# Nanobody recognition of an Actinomycetes DUF3107 protein

The target is a DUF3107 family protein from an Actinomycetes bacterium.

Target sequence: MATKKSAETSRIEIRVSVTDSAREIVLESDTTRDEIIAAMNVAMNENSPLILTDHRGRQVIIPASKIGFVEITPPTERKVGFATL

Starting nanobody, numbered sequentially along the chain: QVQLVESGGGSVQPGGSLRLSCVVSGYTSSIAFIGWFRQVPGKGLEWVSGIFTSDGSPYYADSVKGRFTISQDNAKNTVYLQMNSLKPEDTAMYYCAAALKRGKVQARFDYWGKGTQVTVSS

The predicted pose of the binder on its target:
């Protein structure tokens, strides 16, 4: 049985805390980490809102002053293991 | 490409009201979000309010929530900012800006108006 290495995901998880909310905004994105970092830099440096579109097309706006932290979780890296079994 | 022209600025006393207009022209179908920013001399830009052009969903910074109302009139390609209960700290140059339709994450506003002055003083 030939087992392919596990599927690589192109999606990353973006987790954004909002300073006066108990909940975090979590979305999966098929954009790149570099685009997220660039948007974060613009938001922080220009005091402009971060504008997000989730996988269902819902749009979310987070003012720069309300961004607590942003966590970018890369795709889970799997060891290339042939289960030659 | 896209042009934005603000109007409606002026001088009012504290507690007064003004309505700003942002007339949008050019390739307006490419716009995802129109925002209002303000700048006090010696300070950075502050985002005030914005609206998604697709469904008219409005958003506000905490500093203006409850006092300002953003709306759009698609027939006129115009976005309005109704500013009520104005305070001296609302004194600033107000800019309208448009963010184009992009991928899933953005913060860049691609087109900016030249601004309209709002002055609130006794």
């Amino acid at each position: 049985m030939a087992t392919k290495k596990s599927a690589e995901t192109s999606r990353i998880e973006i987790r954004v805390s909002v300073t006066d909310s108990a909940r975090e905004i979590v979305l999966e994105s098929d954009t790149t980490r570099d685009e997220i970092i660039a948007a974060m830099n613009v938001a922080m440096n220009e005091n402009s809102p971060l504008i997000l579109t989730d996988h269902r097309g819902r749009q979310v706006i987070i003012p720069a002053s309300k961004i607590g932290f942003v966590e970018i979780t890369p795709p889970t890296e799997r060891k290339v293991g042939f289960a030659t079994l | 490409q896209v042009q934005l022209v603000e109007s409606g600025g002026g001088s009012v006393q504290p507690g007064g009201s003004l309505r700003l207009s942002c007339v949008v022209s050019g390739y307006t179908s490419s716009i995802a979000f129109i925002g209002w920013f303000r700048q006090v001399p010696g300070k950075g830009l502050e985002w005030v309010s914005g609206i998604f052009t697709s469904d008219g969903s409005p958003y506000y910074a905490d500093s203006v929530k409850g006092r300002f109302t953003i709306s759009q009139d698609n027939a006129k390609n115009t976005v309005y900012l109704q500013m009520n209960s104005l305070k001296p700290e609302d004194t600033a140059m107000y800019y309208c800006a448009a963010a184009l339709k992009r991928g899933k994450v953005q913060a860049r506003f691609d087109y900016w108006g030249k601004g309209t002055q709002v002055t609130v003083s006794s």

All structures and binding effects described here are computed rather than measured, and may be mistaken.

## 1. Tyr59Leu

Replacing Tyr59 in the nanobody's CDR2 with leucine is predicted to weaken binding relative to the starting design. The tyrosine rests against Ile61 on a target strand, whereas the leucine variant yields no reliable model of the complex. Leucine is also hydrophobic, but it probably lacks the reach and flat face that suit an aromatic ring to this spot. The starting design remains the incumbent.

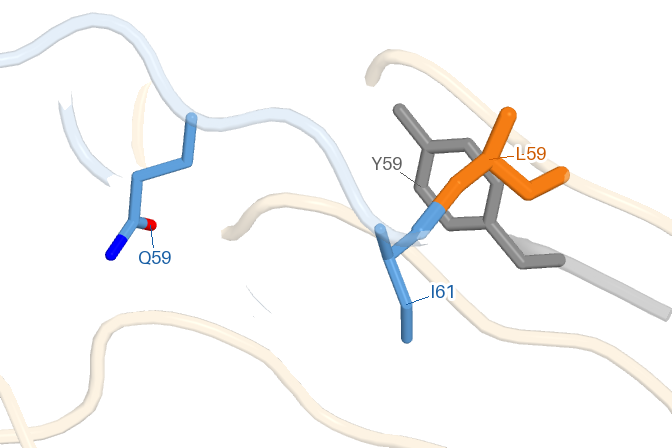
Tyr59Leu near target Gln59 and Ile61, with the old side chain in gray, the new one in orange and target residues in blue. Dashes in these pictures mark polar contacts in a single prediction; only those that persist from model to model count as bonds in the text.

## 2. Ala107Val

The CDR3 mutation Ala107Val ranks worse than the incumbent. Ala107 nestles against Val42 and Ala43 of a target helix while its backbone hydrogen-bonds to target Ser48. With valine, the nanobody cannot be placed with confidence. The likely cause is crowding, since two extra methyl groups could push the main chain away from its partner. Alanine stays.

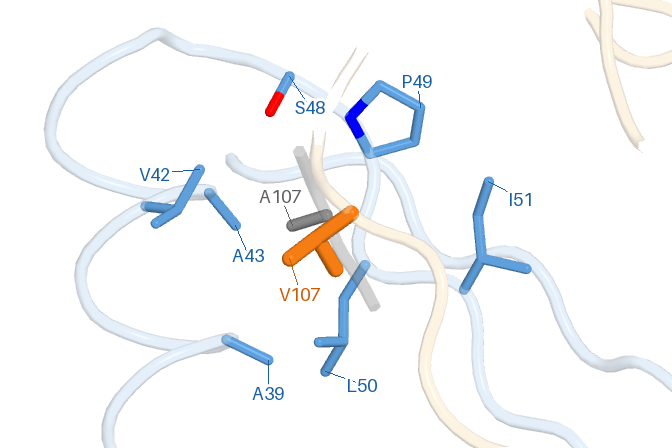
Ala107Val among target Ala39, Val42, Ala43 and Ser48.

## 3. Phe33Ala

Phe33Ala, in CDR1, is expected to enhance affinity. The phenylalanine lies on target Ile51 and Ile61, while alanine only grazes Ile51. Elsewhere, the nanobody's Lys104 loses a salt bridge to target Asp30, and its Phe109 leaves target Ser48.

The gains come in CDR2. Ser54 now hydrogen-bonds to the side chain of target Gln59, and the nanobody's Tyr59 bonds to that residue's backbone and meets target Val60. The ring may have been propping CDR2 away from this strand. The variant becomes the incumbent.

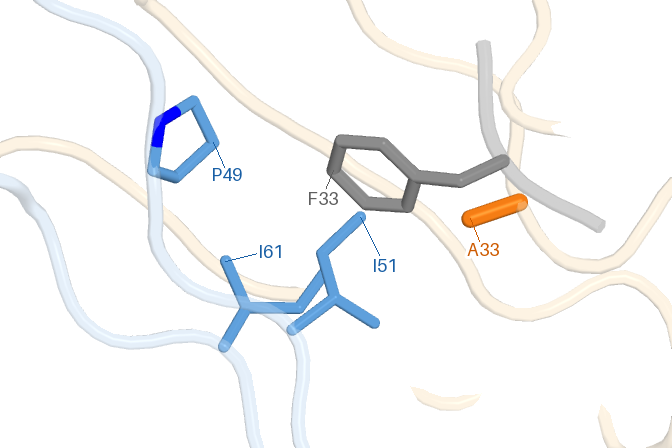
Phe33Ala beside target Pro49, Ile51 and Ile61.

## 4. Phe109Leu

Leucine in place of CDR3 Phe109 is predicted to be severely damaging. In the incumbent, the ring covers target Pro49 and Ile51; without it, no dependable binding geometry emerges. Aromatic faces pack well against proline, and the smaller, branched leucine probably cannot span both residues. Phe109 is retained.

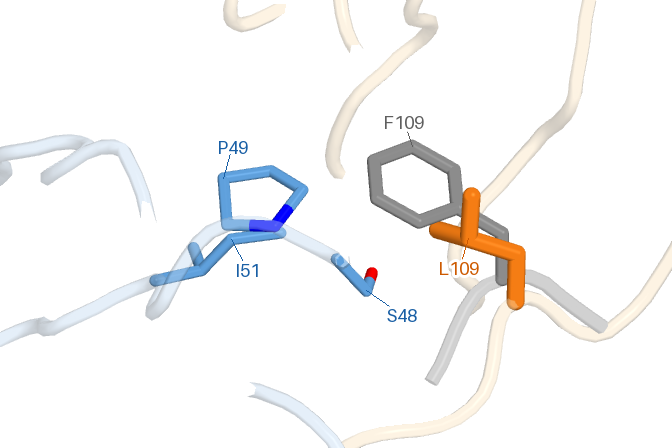
Phe109Leu, laid onto the earlier design's pose, with target Ser48, Pro49 and Ile51.

## 5. Asp55Glu

Lengthening CDR2 Asp55 to glutamate is expected to reduce affinity. Either acid merely brushes target Gln59, but in the variant the neighboring Ser54 loses its hydrogen bond to that glutamine. A new contact between framework Asp62 and target Lys66 apparently does not compensate. The longer side chain may unsettle the loop that positions the serine, and the mutation is dropped.

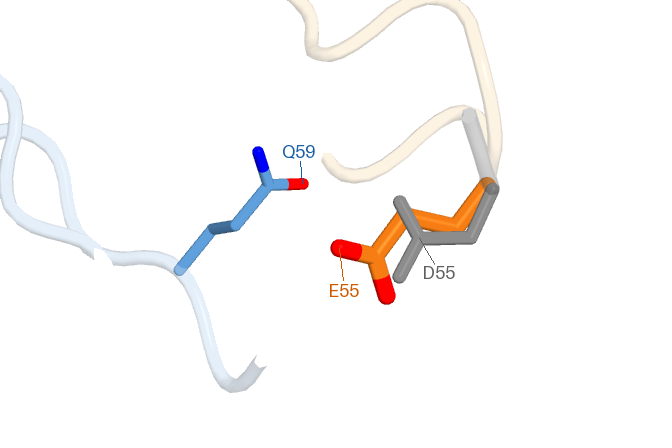
Asp55Glu next to target Gln59.

## 6. Lys104Glu

With the charge reversal Lys104Glu in CDR3, the nanobody is predicted to bind better. The lysine touches target Ser29 and Thr53 and shares a main-chain hydrogen bond with Thr53. Glutamate preserves all of this, adds contact with target Asp54, and hydrogen-bonds to target Ser29 and the backbones of target Asp30 and His55.

An acid might seem out of place near two aspartates. However, backbone NH groups and a serine hydroxyl are good donors for a carboxylate, and their arrangement plausibly matters more than the nearby charges. Glu104 joins Ala33 in the new incumbent.

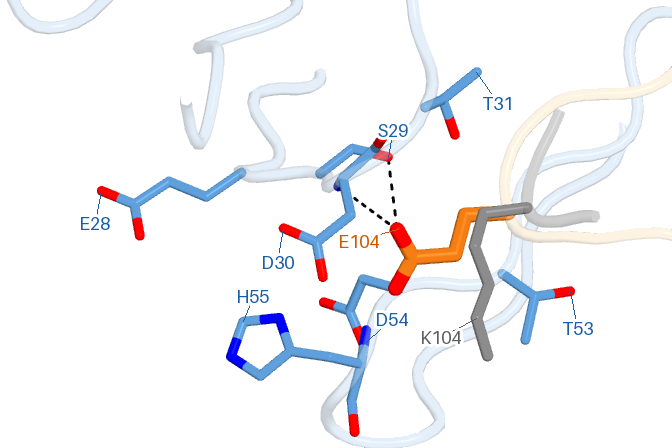
Lys104Glu among target Ser29, Asp30, Thr53, Asp54 and His55.

## 7. Ser54Glu

The CDR2 variant Ser54Glu ranks worse. Serine hydrogen-bonds to target Gln59, whereas glutamate hardly reaches a contact with it. A carboxylate can in principle accept a bond from glutamine, so the problem is probably geometric, with the longer chain overshooting a partner that a short hydroxyl meets easily. The incumbent keeps its serine.

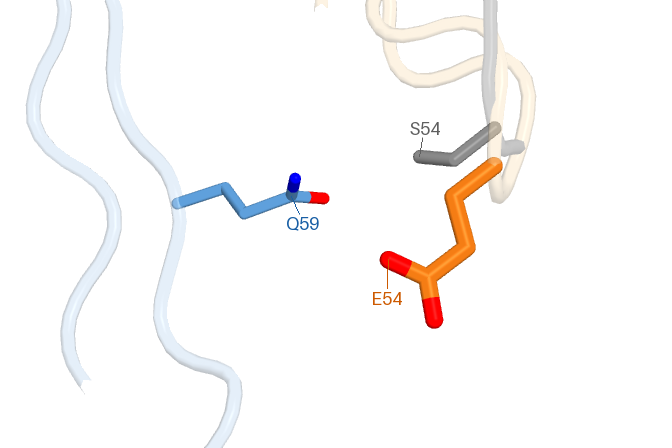
Ser54Glu next to target Gln59.

## 8. Ala99Ile

Enlarging Ala99 to isoleucine, near the start of CDR3, is predicted to be advantageous. Both residues make only glancing contact with target Ile51. Farther along the nanobody's loop, Arg108 gains packing against target Val42, while Gln106 gives up its packing against Ile51.

These contacts do not clearly explain the improvement. One possibility is that isoleucine supports CDR3 from within. The mutation is carried forward, so the incumbent now has Ala33, Ile99 and Glu104.

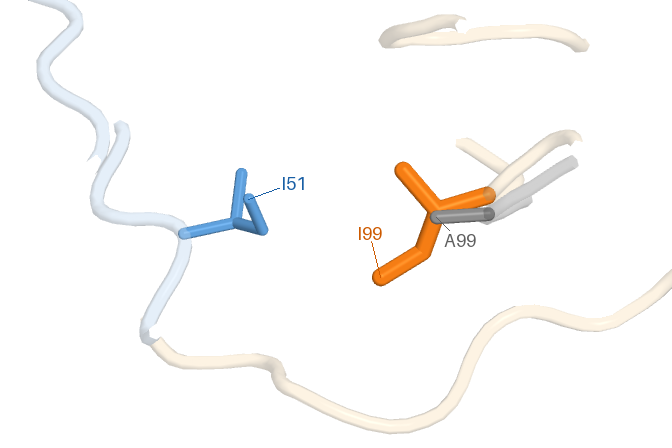
Ala99Ile near target Ile51.

## 9. Gln106Thr

Gln106Thr, also in CDR3, is expected to reduce affinity sharply. Gln106 pairs with target Ile51 through a backbone-to-backbone hydrogen bond, and the threonine variant has no convincing bound arrangement. Threonine could make the same bond, so the contact alone does not account for the loss. Branching next to the main chain may distort or crowd this stretch of the loop. Glutamine is kept.

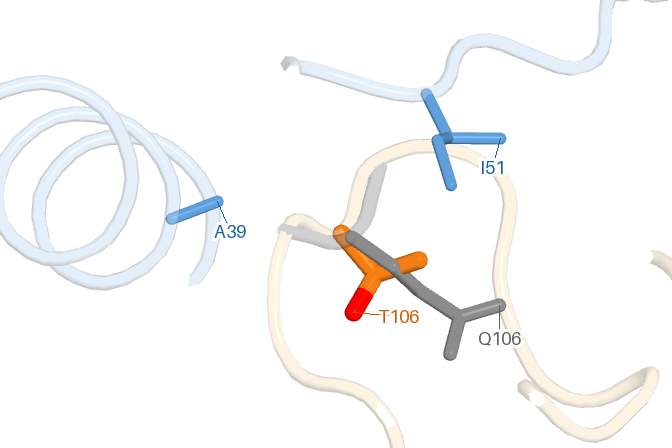
Gln106Thr with target Ala39 and Ile51.

## 10. Leu100Pro

A proline at CDR3 position 100 is predicted to be highly damaging. Leu100 has no persistent contact with the target, yet the variant cannot be modelled in a trustworthy complex. Proline restricts backbone rotation and removes an NH donor, so it may deform the loop that presents residues 104 to 109. The incumbent is unchanged.

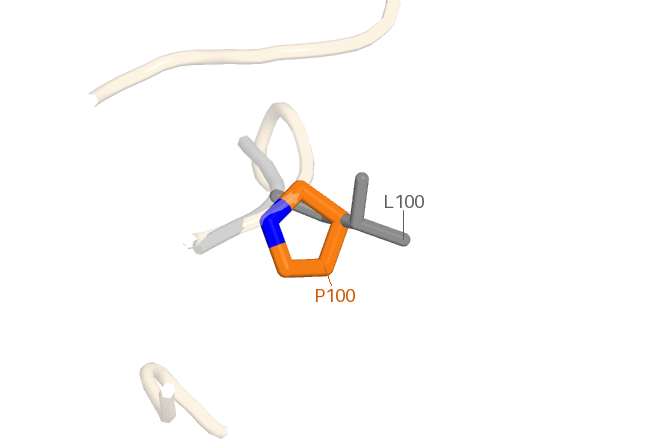
Leu100Pro, laid onto the earlier design's pose, with no target residue close enough to be drawn.

## 11. Ala33Phe

When Ala33Phe restores the original CDR1 residue, the nanobody is predicted to bind much worse. Alanine has no lasting target contact in the incumbent, and the ring again settles on target Ile51 and Ile61. In exchange, the nanobody's Phe52 and Tyr59 both lose target Val60, and Tyr59 loses its bond to the backbone of target Gln59.

This largely mirrors variant 3 and strengthens the inference that bulk at position 33 obstructs CDR2. A side chain can make reasonable contacts of its own while costing its neighbors better ones. Ala33 stays.

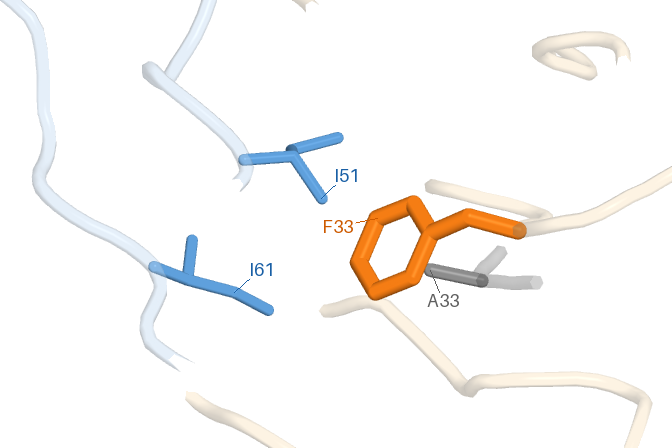
Ala33Phe against target Ile51 and Ile61.

## 12. Ser54Thr

Threonine at CDR2 position 54 is predicted to be tolerated, ranking about level with the incumbent. It keeps a hydroxyl at the same distance from the backbone, and the hydrogen bond to target Gln59 survives. The nanobody's Glu104 also comes close to the like-charged target Asp30, with no evident net cost. As the extra methyl brings no benefit, serine remains.

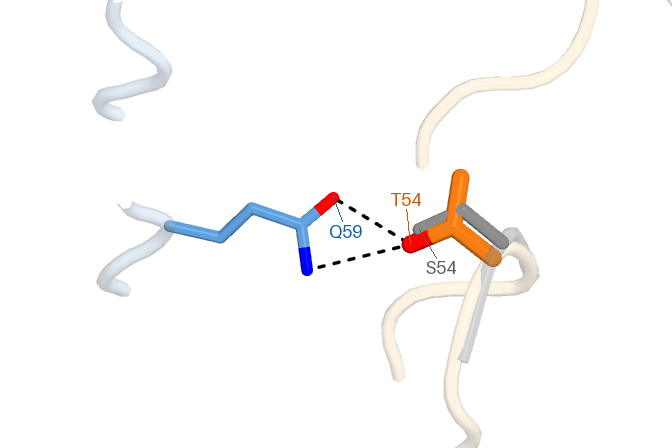
Ser54Thr next to target Gln59.

## 13. Asp55Gly

Removing the CDR2 side chain with Asp55Gly leaves predicted affinity essentially unchanged. Glycine, like aspartate, sits at the very edge of contact with target Gln59. The carboxylate therefore seems to contribute little, which suggests that the cost of glutamate in variant 5 came from its added length. The incumbent stands.

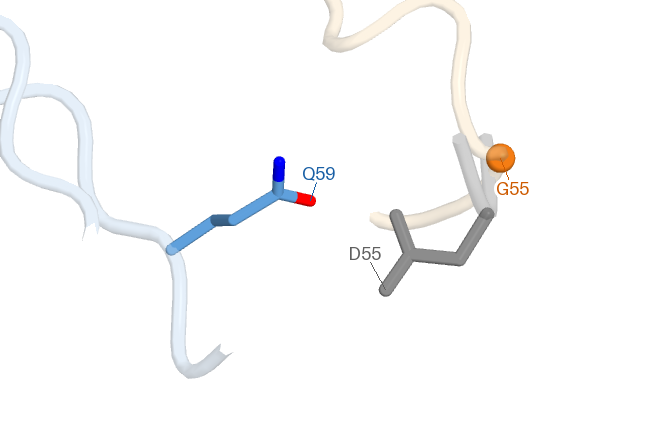
Asp55Gly next to target Gln59.

## 14. Ser54Pro

The Ser54Pro variant ranks far worse than the incumbent. The serine's hydrogen bond to target Gln59 disappears, and proline keeps no consistent contact with the target. Glutamate also forfeited this bond at a smaller cost, so proline probably does additional harm by constraining the CDR2 backbone. The mutation is rejected.

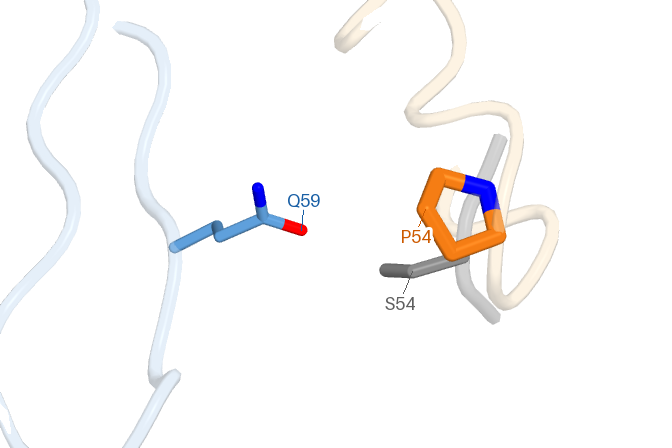
Ser54Pro near target Gln59.

## 15. Asp55Asn

Exchanging CDR2 Asp55 for its amide, asparagine, is predicted to be tolerated, with no clear gain or loss. Asparagine turns a marginal contact with target Gln59 into a hydrogen bond, and the nanobody's Glu104 picks up a salt bridge to target Arg11. Why these additions bring no benefit is unclear, although exposed polar contacts often do little more than replace bonds to water. Asp55 is retained.

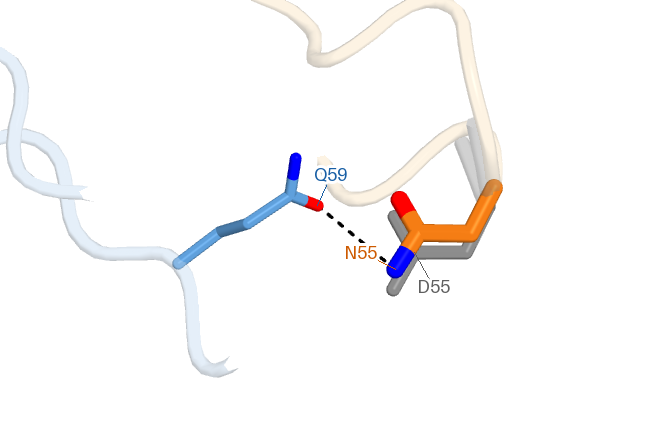
Asp55Asn next to target Gln59.

## 16. Glu104Lys

Returning CDR3 position 104 to lysine is expected to reduce affinity. Lysine keeps the packing and main-chain bond with target Thr53, but loses the hydrogen bonds to target Ser29 and the backbones of Asp30 and His55, along with packing on Ser29 and Asp54. Its ammonium group cannot accept hydrogen bonds, which supports the reading of this site as a cluster of donors. Glu104 stays.

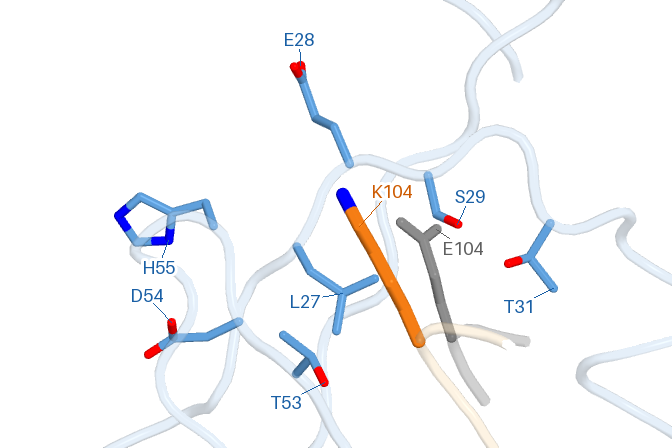
Glu104Lys among target Ser29, Thr53, Asp54 and His55.

## 17. Phe52Asn

Phe52Asn, in CDR2, is predicted to bind far worse. The phenylalanine spreads across target Ile51, Gln59, Val60 and Ile61. Asparagine retains only Gln59, adding a hydrogen bond to its backbone. The nanobody also loses the bonds from Ser54 to target Gln59 and from Glu104 to the backbone of target His55. A small amide evidently cannot replace a ring that covers a nonpolar patch and may steady the surrounding loops. Phe52 is kept.

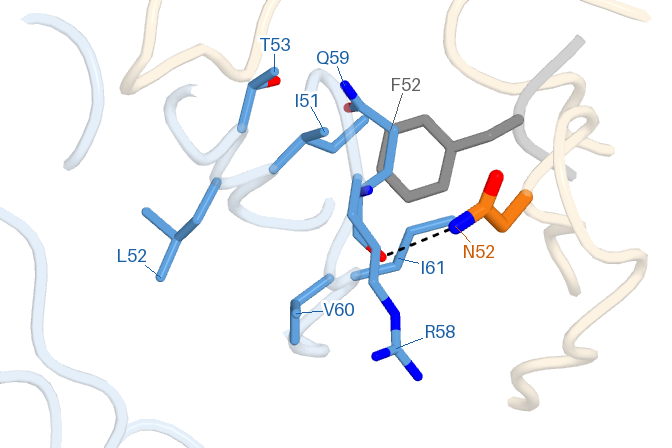
Phe52Asn over target Ile51, Gln59, Val60 and Ile61.

## The best design

The top-ranked nanobody is Phe33Ala/Ala99Ile/Lys104Glu. It is predicted to bind far better than the starting design, although confidence in its modelled interface is only moderate.

Final sequence: QVQLVESGGGSVQPGGSLRLSCVVSGYTSSIAAIGWFRQVPGKGLEWVSGIFTSDGSPYYADSVKGRFTISQDNAKNTVYLQMNSLKPEDTAMYYCAAILKRGEVQARFDYWGKGTQVTVSS

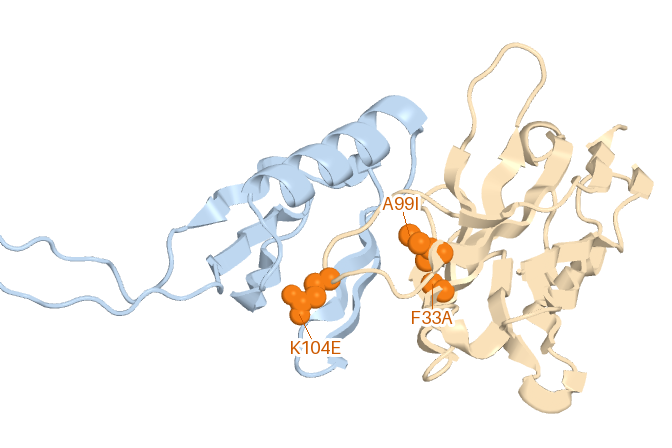
The whole final complex, with the target in pale blue, the nanobody in pale orange and the side chains at mutated positions 33, 99 and 104 as orange spheres.

## What the target wants from a binder

The predictions favor aromatic cover for the nonpolar surface formed by target Pro49, Ile51, Val60 and Ile61. The nanobody's Phe52, Tyr59 and Phe109 provide it, and the smaller replacement tried at each ranks worse. Framework Phe37 and Trp47 extend this cover, while Leu45 bonds through its backbone to target Asn47 and Asp62 pairs with target Lys66, though none of these four is tested by mutation.

In CDR3, the models favor backbone pairing with target Ile51 and Thr53, with glutamine at 106 and a small alanine at 107 against the target helix. Position 104 is best served by a carboxylate that accepts hydrogen bonds around target Ser29, Asp30 and His55. Isoleucine is preferred to alanine at 99, perhaps as support for the loop.

In CDR2, position 54 suits a short hydroxyl, serine or threonine, directed at target Gln59, while position 55 accepts aspartate, asparagine or glycine. Keeping CDR1 position 33 small appears to let this loop seat fully.

The predictions disfavor phenylalanine at nanobody position 33, glutamate at 54 or 55, lysine at 104, the branched threonine at 106 or valine at 107, and proline at 54 or 100.